Side-chain preferences of a nanobody directed at BEN domain-containing protein 5-like

The surface covered by the nanobody is largely helical, a patch of nonpolar side chains bordered by charged residues and a short loop. It belongs to BEN domain-containing protein 5-like from Rhipicephalinae, and the sequence used may represent a single domain. All structures and binding outcomes here are predictions, with no affinity measurements behind them.

Target: MAPHSGPSKDSLFVKDLLLGIWPKDQLKNRSLQGKRCPRFPDRPAKAPLTPWKVEVMRDCYRRRLQRQGIPETLMPAALKQLNHFVVEKLADLERLAKR

Starting nanobody: QVQLVESGGGLVQAGGSLRLSCAVSGRISSIFAMGWFRQAPGKEREFVATILIRYGTTLYADSVKGRFTISRDTAKNMVFLQMNSLKIEDTALYYCAVLKYLPDPGKIYDSDIAYWGQGTQVTVSS

Predicted complex (target, then binder):
């Protein structure tokens, strides 16, 4: 329910959202934007996360930032951090799946 | 086990309004997301609206955006669908559902839904 006991981190909030919106199996071999990996150009690009679900996740994160008192003039910059957290979680899931 | 009971359906003239209610036997504060779906005769069930209970975030099918509003009352364990500016095309059996995960666009998988309601009929006449 709450991400953690004591102060919540934005990163963990986003990572919990990912697992609530998508089944874990649907996060395997996915990327945020669907771009090919330049390091392995002979591999197909990973399928992007479903765009309208990404927008739901963005809205959840926006609402969290609003409750934290982030001014609307700063909201676009604060929302950019969402992409970083998503990429981190997708990478974590890839590492765990290789075990 | 969660039970869902829809109500508020009926016959309404085009341009009119209806409010659907969904009573939940369990506590909705423990539910990630709930939604409304509909099925017209001879068609597949389609997504209408969802609300992420804890977050208050809502999502709508393009066909109902601006006309329908999903909301919740966690104290009463209820979810609502306010339907305004109704069209003949909105005629369908409307289902409340508890979601495990958000459905993909254009396709509802059984694995996305934890529980379905029985449905309430909405009929829009000219």
């Amino acid at each position: 329910m709450a991400p953690h006991s004591g102060p919540s981190k934005d990163s963990l909030f986003v990572k919990d959202l990912l697992l609530g919106i998508w089944p874990k199996d649907q996060l395997k071999n996915r990327s945020l934007q669907g771009k090919r990996c330049p390091r392995f150009p002979d591999r197909p690009a990973k399928a992007p996360l479903t765009p309208w679900k990404v927008e739901v996740m963005r809205d959840c994160y926006r609402r969290r930032l609003q409750r934290q008192g982030i001014p609307e003039t700063l909201m676009p910059a604060a929302l950019k951090q969402l992409n970083h957290f998503v990429v981190e979680k997708l990478a974590d899931l890839e590492r765990l799946a290789k075990r | 086990q969660v039970q869902l009971v829809e109500s508020g359906g009926g016959l309404v003239q085009a341009g009119g309004s209806l409010r659907l209610s969904c009573a939940v036997s369990g506590r909705i504060s423990s539910i990630f997301a709930m939604g409304w779906f509909r099925q017209a005769p001879g068609k597949e069930r389609e997504f209408v609206a969802t609300i992420l209970i804890r977050y208050g975030t809502t999502l709508y099918a393009d066909s109902v955006k601006g006309r329908f509003t999903i909301s919740r009352d966690t104290a009463k364990n209820m979810v609502f669908l306010q339907m305004n500016s109704l069209k003949i095309e909105d005629t369908a059996l409307y289902y409340c559902a508890v979601l495990k995960y958000l459905p993909d666009p254009g396709k509802i998988y059984d694995s996305d839904i934890a529980y379905w309601g029985q449905g309430t009929q909405v009929t829009v006449s000219s």

Residues are numbered sequentially along each chain, not by an antibody scheme. All mutations are in the nanobody, and each mutant is compared with the template, the best design up to that point.

(1) Tyr55→His alters a CDR2 residue that rests against target Phe13, Leu17 and Cys60. The exchange is predicted to be tolerated, without gain, and the template stands. Histidine keeps these partners and adds a backbone hydrogen bond with target Arg63, while binder Leu52 and Thr57 lose some packing. A smaller ring apparently covers this patch adequately.

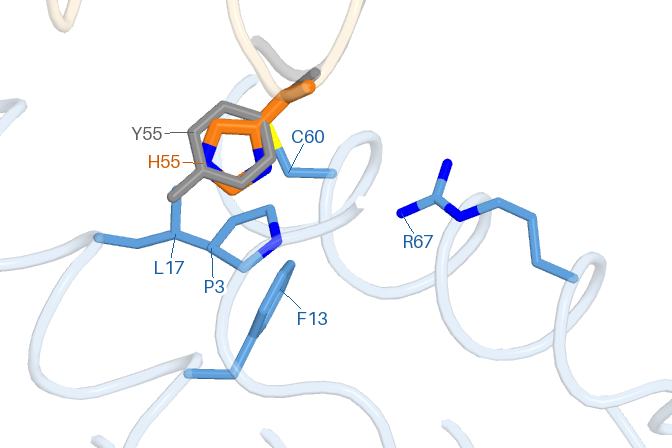
Tyr55→His beside target Phe13, Leu17 and Cys60, with the old side chain gray, the new one orange and target residues blue. The close-ups each come from a single predicted structure, whose polar contacts are dashed; the text goes by what most predictions agree on, which may be fewer bonds.

(2) Gly56→Ile adds a branched side chain to CDR2 where glycine only grazes target Arg63. The calculation favors this mutant, which becomes the template. Ile56 forms a backbone hydrogen bond with Arg63, and binder Leu102 gains target Trp52, although binder Leu52 and Thr57 leave target Val56 and Thr57 loses its hydrogen bond to target Asp59. As isoleucine makes no packing contact itself, the benefit may come from a shift of the loop.

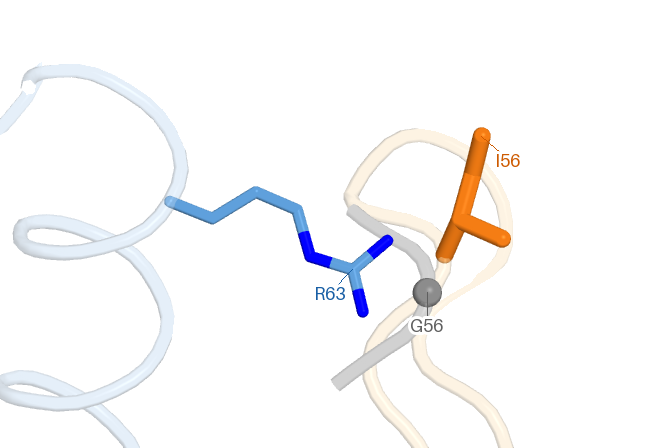
Gly56→Ile near target Arg63.

(3) Tyr101→Phe removes the hydroxyl from a CDR3 ring lying on target Ile21, Trp22 and Pro23. The calculation is indifferent, so tyrosine stays. Phenylalanine makes the same contacts, and binder Phe32 now reaches target Leu17. The hydroxyl seems dispensable on this nonpolar surface.

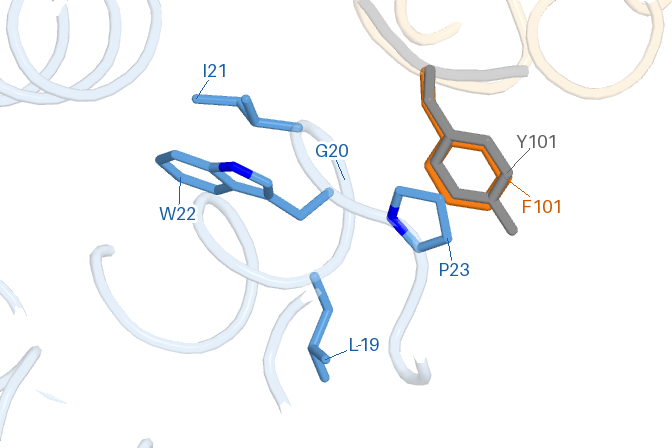
Tyr101→Phe with target Ile21, Trp22 and Pro23.

(4) Lys100→Met/Leu102→Glu/Pro103→Ile rewrites part of CDR3. Lys100 skims target Gly20, and Pro103 target Trp52 and Lys53, whereas Leu102 nestles among target Ile21, Trp52, Lys53 and Val56, with backbone hydrogen bonds to Ile21 and Lys53. The combination is predicted to be severely damaging and is discarded. No reliable complex emerges. Placing a carboxylate in a mostly nonpolar site could be costly, as could losing proline's restraint on the loop, but the effects cannot be separated.

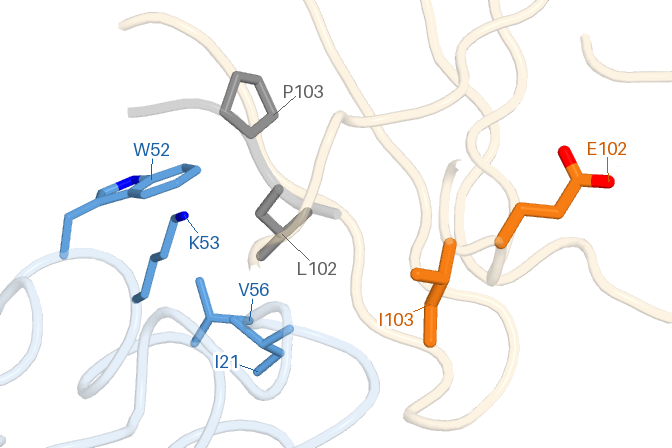
Leu102→Glu/Pro103→Ile laid onto the template's pose, with target Ile21, Trp52, Lys53 and Val56.

(5) Tyr55→Arg/Leu59→Ile/Leu102→Arg replaces the ring on target Phe13, Leu17 and Cys60, a CDR2 leucine on target Trp52 and Val56, and the CDR3 leucine beside target Ile21. This mutant is disfavored by the calculation and set aside. Its placement on the target is uncertain. Long cationic side chains may suit these nonpolar patches poorly, though no single mutation can be blamed.

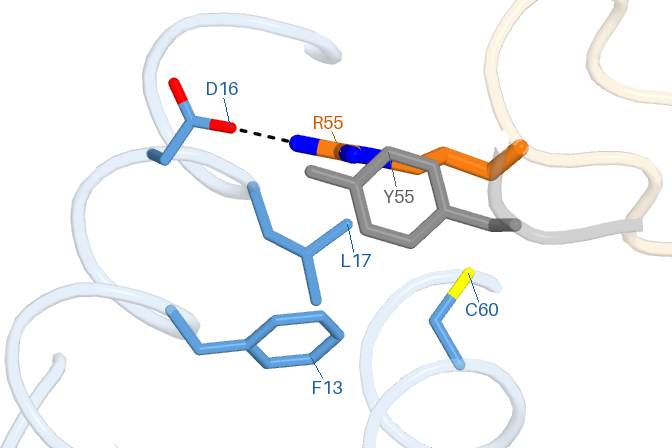
Tyr55→Arg with target Phe13, Asp16, Leu17 and Cys60.

(6) Leu52→Val shortens a CDR2 residue in marginal contact with target Leu17, Val56 and Cys60. The predicted effect is neutral, and leucine is retained. Valine settles against Cys60, binder Phe32 gains Leu17 as Tyr55 loses it, and backbone hydrogen bonds link binder Arg54 to target Arg67 and Tyr55 to target Arg63. These rearrangements may simply balance out.

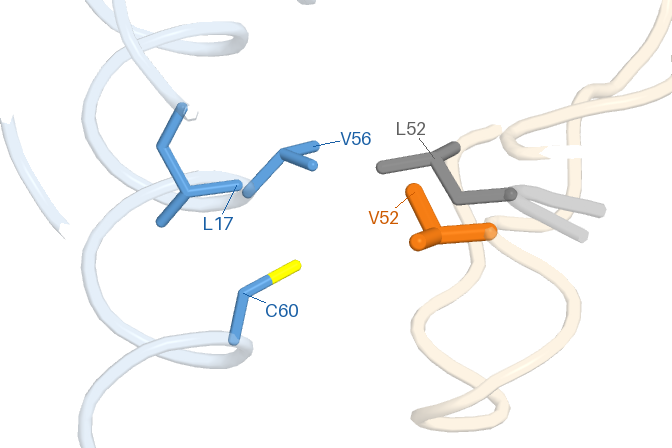
Leu52→Val among target Leu17, Val56 and Cys60.

(7) Lys100→His changes the CDR3 residue that brushes target Gly20. It is predicted to be tolerated but is not adopted. Histidine is just as peripheral as lysine, which probably explains why the swap matters so little.

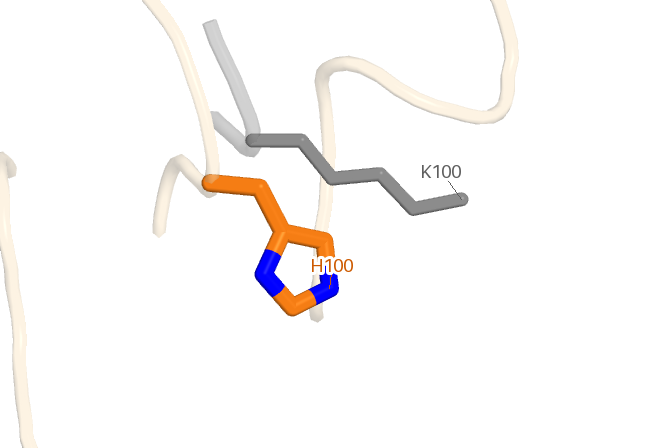
Lys100→His, with no target residue near enough to be drawn.

(8) Tyr101→Trp enlarges the ring that lies on target Ile21, Trp22 and Pro23. The mutation is predicted to be highly advantageous and enters the template. Tryptophan stays on Trp22 and Pro23 but leaves Ile21, while binder Phe32 gains target Leu17. Binder Leu59 loses target Trp52, and target Lys53 loses both its packing with Leu102 and its salt bridge with Asp104. The broader indole may cover the target loop better than tyrosine or phenylalanine, but the contacts alone do not explain so large a gain.

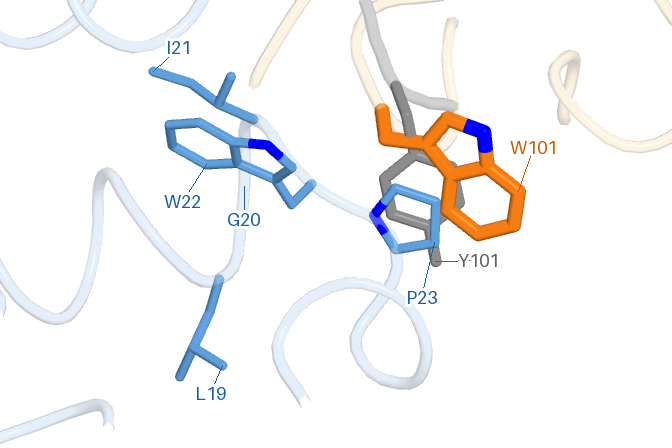
Tyr101→Trp with target Ile21, Trp22 and Pro23.

(9) Ser29→Glu/Arg54→Ile/Leu102→Trp spans all the CDRs. Ser29 has no persistent partner, Arg54 leans on target Pro3, and Leu102 sits against target Ile21, Trp52 and Val56. The calculation strongly disfavors the mutant, leaving the template unchanged. No dependable binding mode is found. Tryptophan may be too bulky for the leucine's site, although the other mutations could contribute.

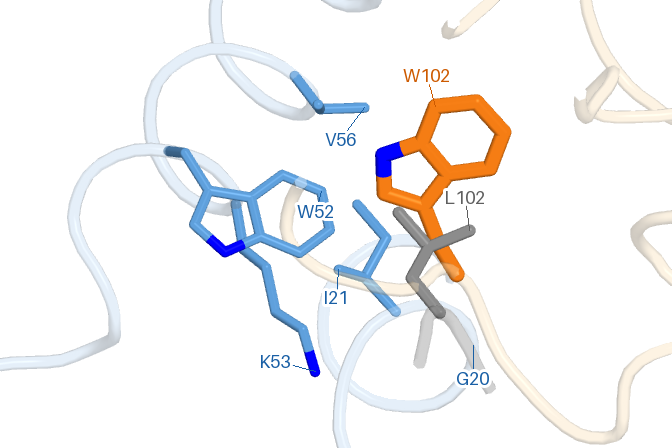
Leu102→Trp laid onto the template's pose, with target Ile21, Trp52, Lys53 and Val56.

(10) Phe32→Ser removes a CDR1 ring that covers target Leu17, Gly20 and Ile21. This is predicted to be damaging, and phenylalanine is kept. Serine makes no lasting contact with the target. Glycine leaves a flat spot on a helix that a ring can lie across, and a short polar side chain presumably cannot reach it.

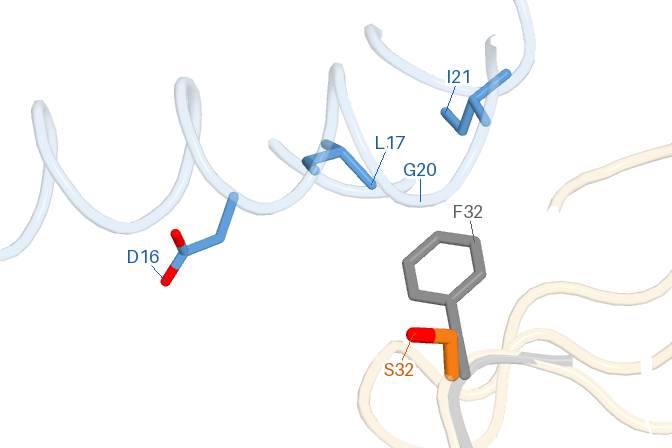
Phe32→Ser with target Leu17, Gly20 and Ile21.

(11) Leu59→Val trims the CDR2 residue resting on target Val56. The calculation shows no real preference, so the template remains. Valine preserves the contact, suggesting that a smaller aliphatic group suffices.

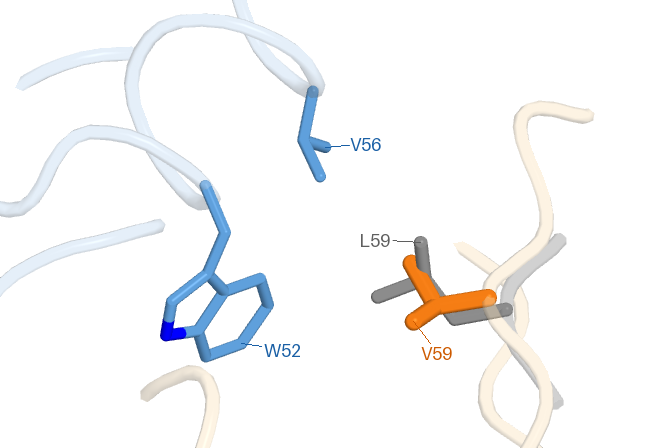
Leu59→Val beside target Trp52 and Val56.

(12) Tyr55→Ile puts an aliphatic side chain in place of the ring, which now touches target Pro3, Phe13, Leu17 and Cys60. The substitution is predicted to be tolerated, without displacing the template. Isoleucine holds Phe13 and Cys60 but gives up Pro3 and Leu17, so aromaticity appears unnecessary here.

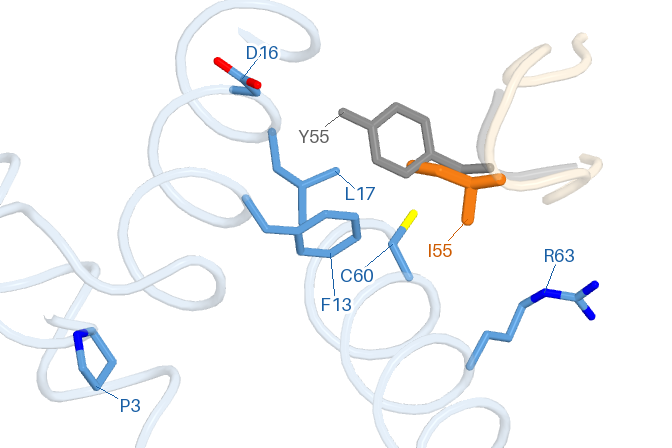
Tyr55→Ile with target Pro3, Phe13, Leu17 and Cys60.

(13) Tyr55→His/Ile56→Gly/Thr57→Lys remodels CDR2, where Tyr55 covers the patch around target Phe13, Ile56 only grazes target Arg63, and Thr57 meets target Cys60. The mutant is favored by the calculation, and all its mutations are carried forward, restoring the original glycine. His55 contacts target Phe13, Leu17 and Cys60 and hydrogen bonds to target Asp16. Lys57 lies along target Asp59 and Cys60, forming a salt bridge with Asp59. Asp16 also gains a salt bridge with binder Arg54 and contact with Phe32, while binder Leu102 loses target Val56. Better pairing with the target's acidic residues is a plausible cause, but this comparison cannot apportion the credit.

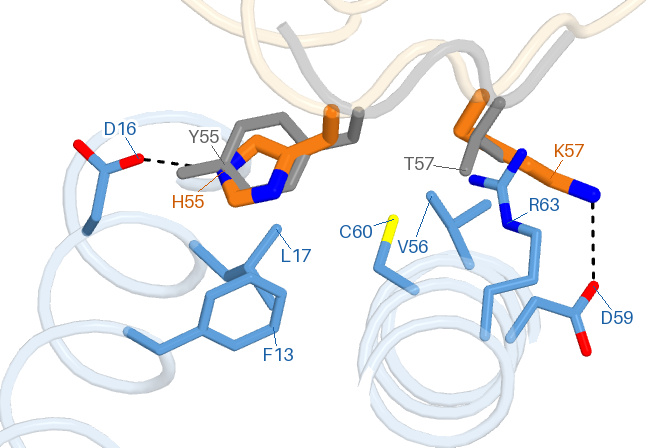
Tyr55→His/Thr57→Lys with target Phe13, Asp16, Leu17, Asp59 and Cys60.

(14) Asp104→Asn neutralizes a CDR3 residue at the fringe of target Trp52. The change is predicted to be neutral and is not retained. Asparagine is equally marginal, and the salt bridge with target Lys53 is already absent from the template, so the charge probably has little to do.

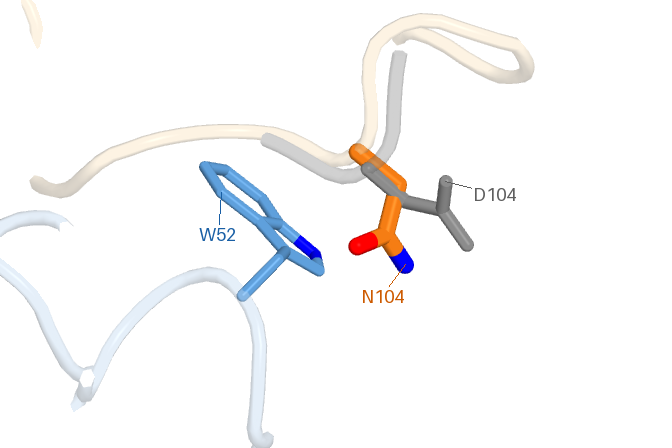
Asp104→Asn near target Trp52.

(15) His55→Tyr reverts the residue that contacts target Phe13, Leu17 and Cys60 and hydrogen bonds to target Asp16. The reversion is predicted to be tolerated, and histidine remains in the template. Tyrosine keeps the packing and binder Lys57 gains target Val56, but Asp16 loses its links to binder positions 32, 54 and 55. Those links thus seem optional, which points toward Lys57, Gly56 or both as the source of the gain in mutant 13.

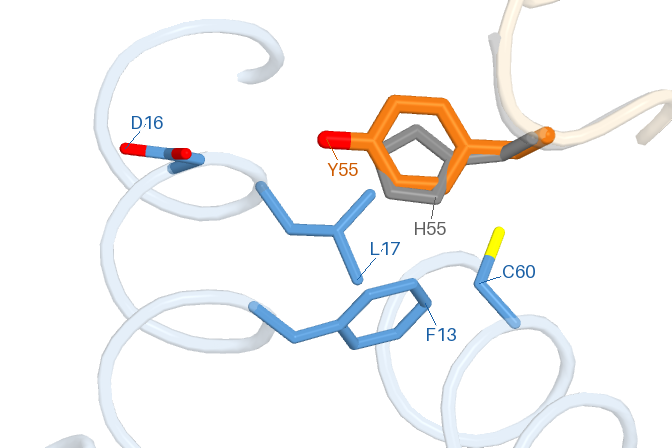
His55→Tyr with target Phe13, Asp16, Leu17 and Cys60.

(16) Leu52→Tyr/Arg54→Gly/Leu102→Ile alters a leucine just within reach of target Leu17, Val56 and Cys60, the arginine paired with target Asp16, and the leucine against target Ile21 and Trp52. The calculation predicts heavy damage, and the mutant is dropped. It cannot be placed on the target with confidence. Crowding by tyrosine, a slackened CDR2 and branching close to the hydrogen-bonded backbone at position 102 are all possible causes.

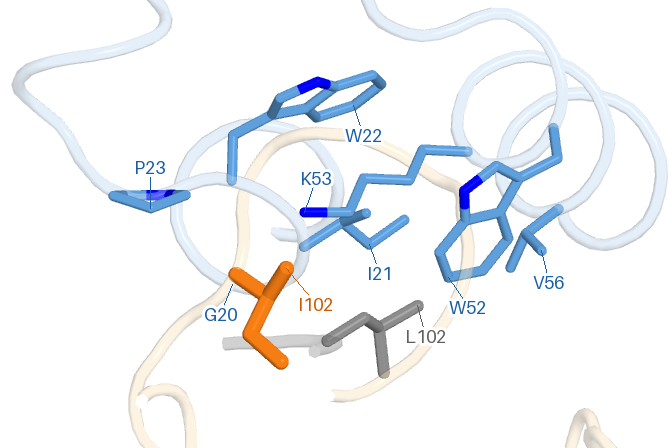
Leu102→Ile laid onto the template's pose, with target Ile21, Trp52, Lys53 and Val56.

(17) Leu52→Tyr/Arg54→Tyr/Gly56→Leu adds bulk to CDR2, replacing the leucine near target Leu17, Val56 and Cys60, the salt-bridge partner of target Asp16, and the glycine near target Arg63. It is strongly disfavored by the calculation, and the template is kept. Again no reliable complex forms in the model. With Leu102 intact, the tyrosine at 52 and the loss of Arg54, both shared with mutant 16, come under suspicion, though neither is isolated.

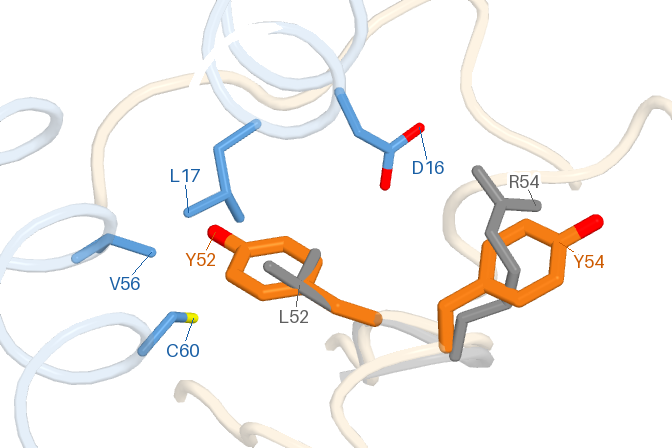
Leu52→Tyr/Arg54→Tyr laid onto the template's pose, with target Asp16, Leu17, Val56 and Cys60.

The best design overall is mutant 13, which differs from the start by Tyr55→His/Thr57→Lys/Tyr101→Trp. It is strongly favored by the calculation over the starting nanobody, and its interface is modelled with confidence.

Final nanobody: QVQLVESGGGLVQAGGSLRLSCAVSGRISSIFAMGWFRQAPGKEREFVATILIRHGKTLYADSVKGRFTISRDTAKNMVFLQMNSLKIEDTALYYCAVLKWLPDPGKIYDSDIAYWGQGTQVTVSS

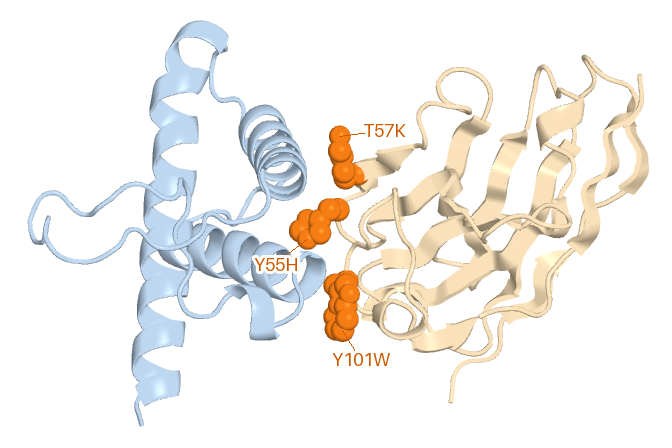
The final complex, with the target pale blue, the nanobody pale orange and side chains that differ from the start as orange spheres.

On this target, the predictions favor a nonpolar core with positive charge at its acidic rim. The clearest preferences are for tryptophan at binder position 101, over target Trp22 and Pro23, and for phenylalanine at 32, across target Leu17, Gly20 and Ile21. Binder Leu102 joins target Ile21 and Trp52 and supplies backbone hydrogen bonds, with binder Pro105 also resting on Trp52. Position 55 accepts tyrosine, histidine or isoleucine against target Phe13 and Cys60, while 52 and 59 accept leucine or valine. Binder Lys57 and Arg54 complement target Asp59 and Asp16, although their individual worth is unresolved, and the single mutations at 100 and 104 matter little. The predictions argue against shrinking Phe32 to a small polar residue. They also counsel caution in replacing Leu102 or Arg54, or placing tyrosine at 52, since every such mutant is disfavored, though always in company with other mutations.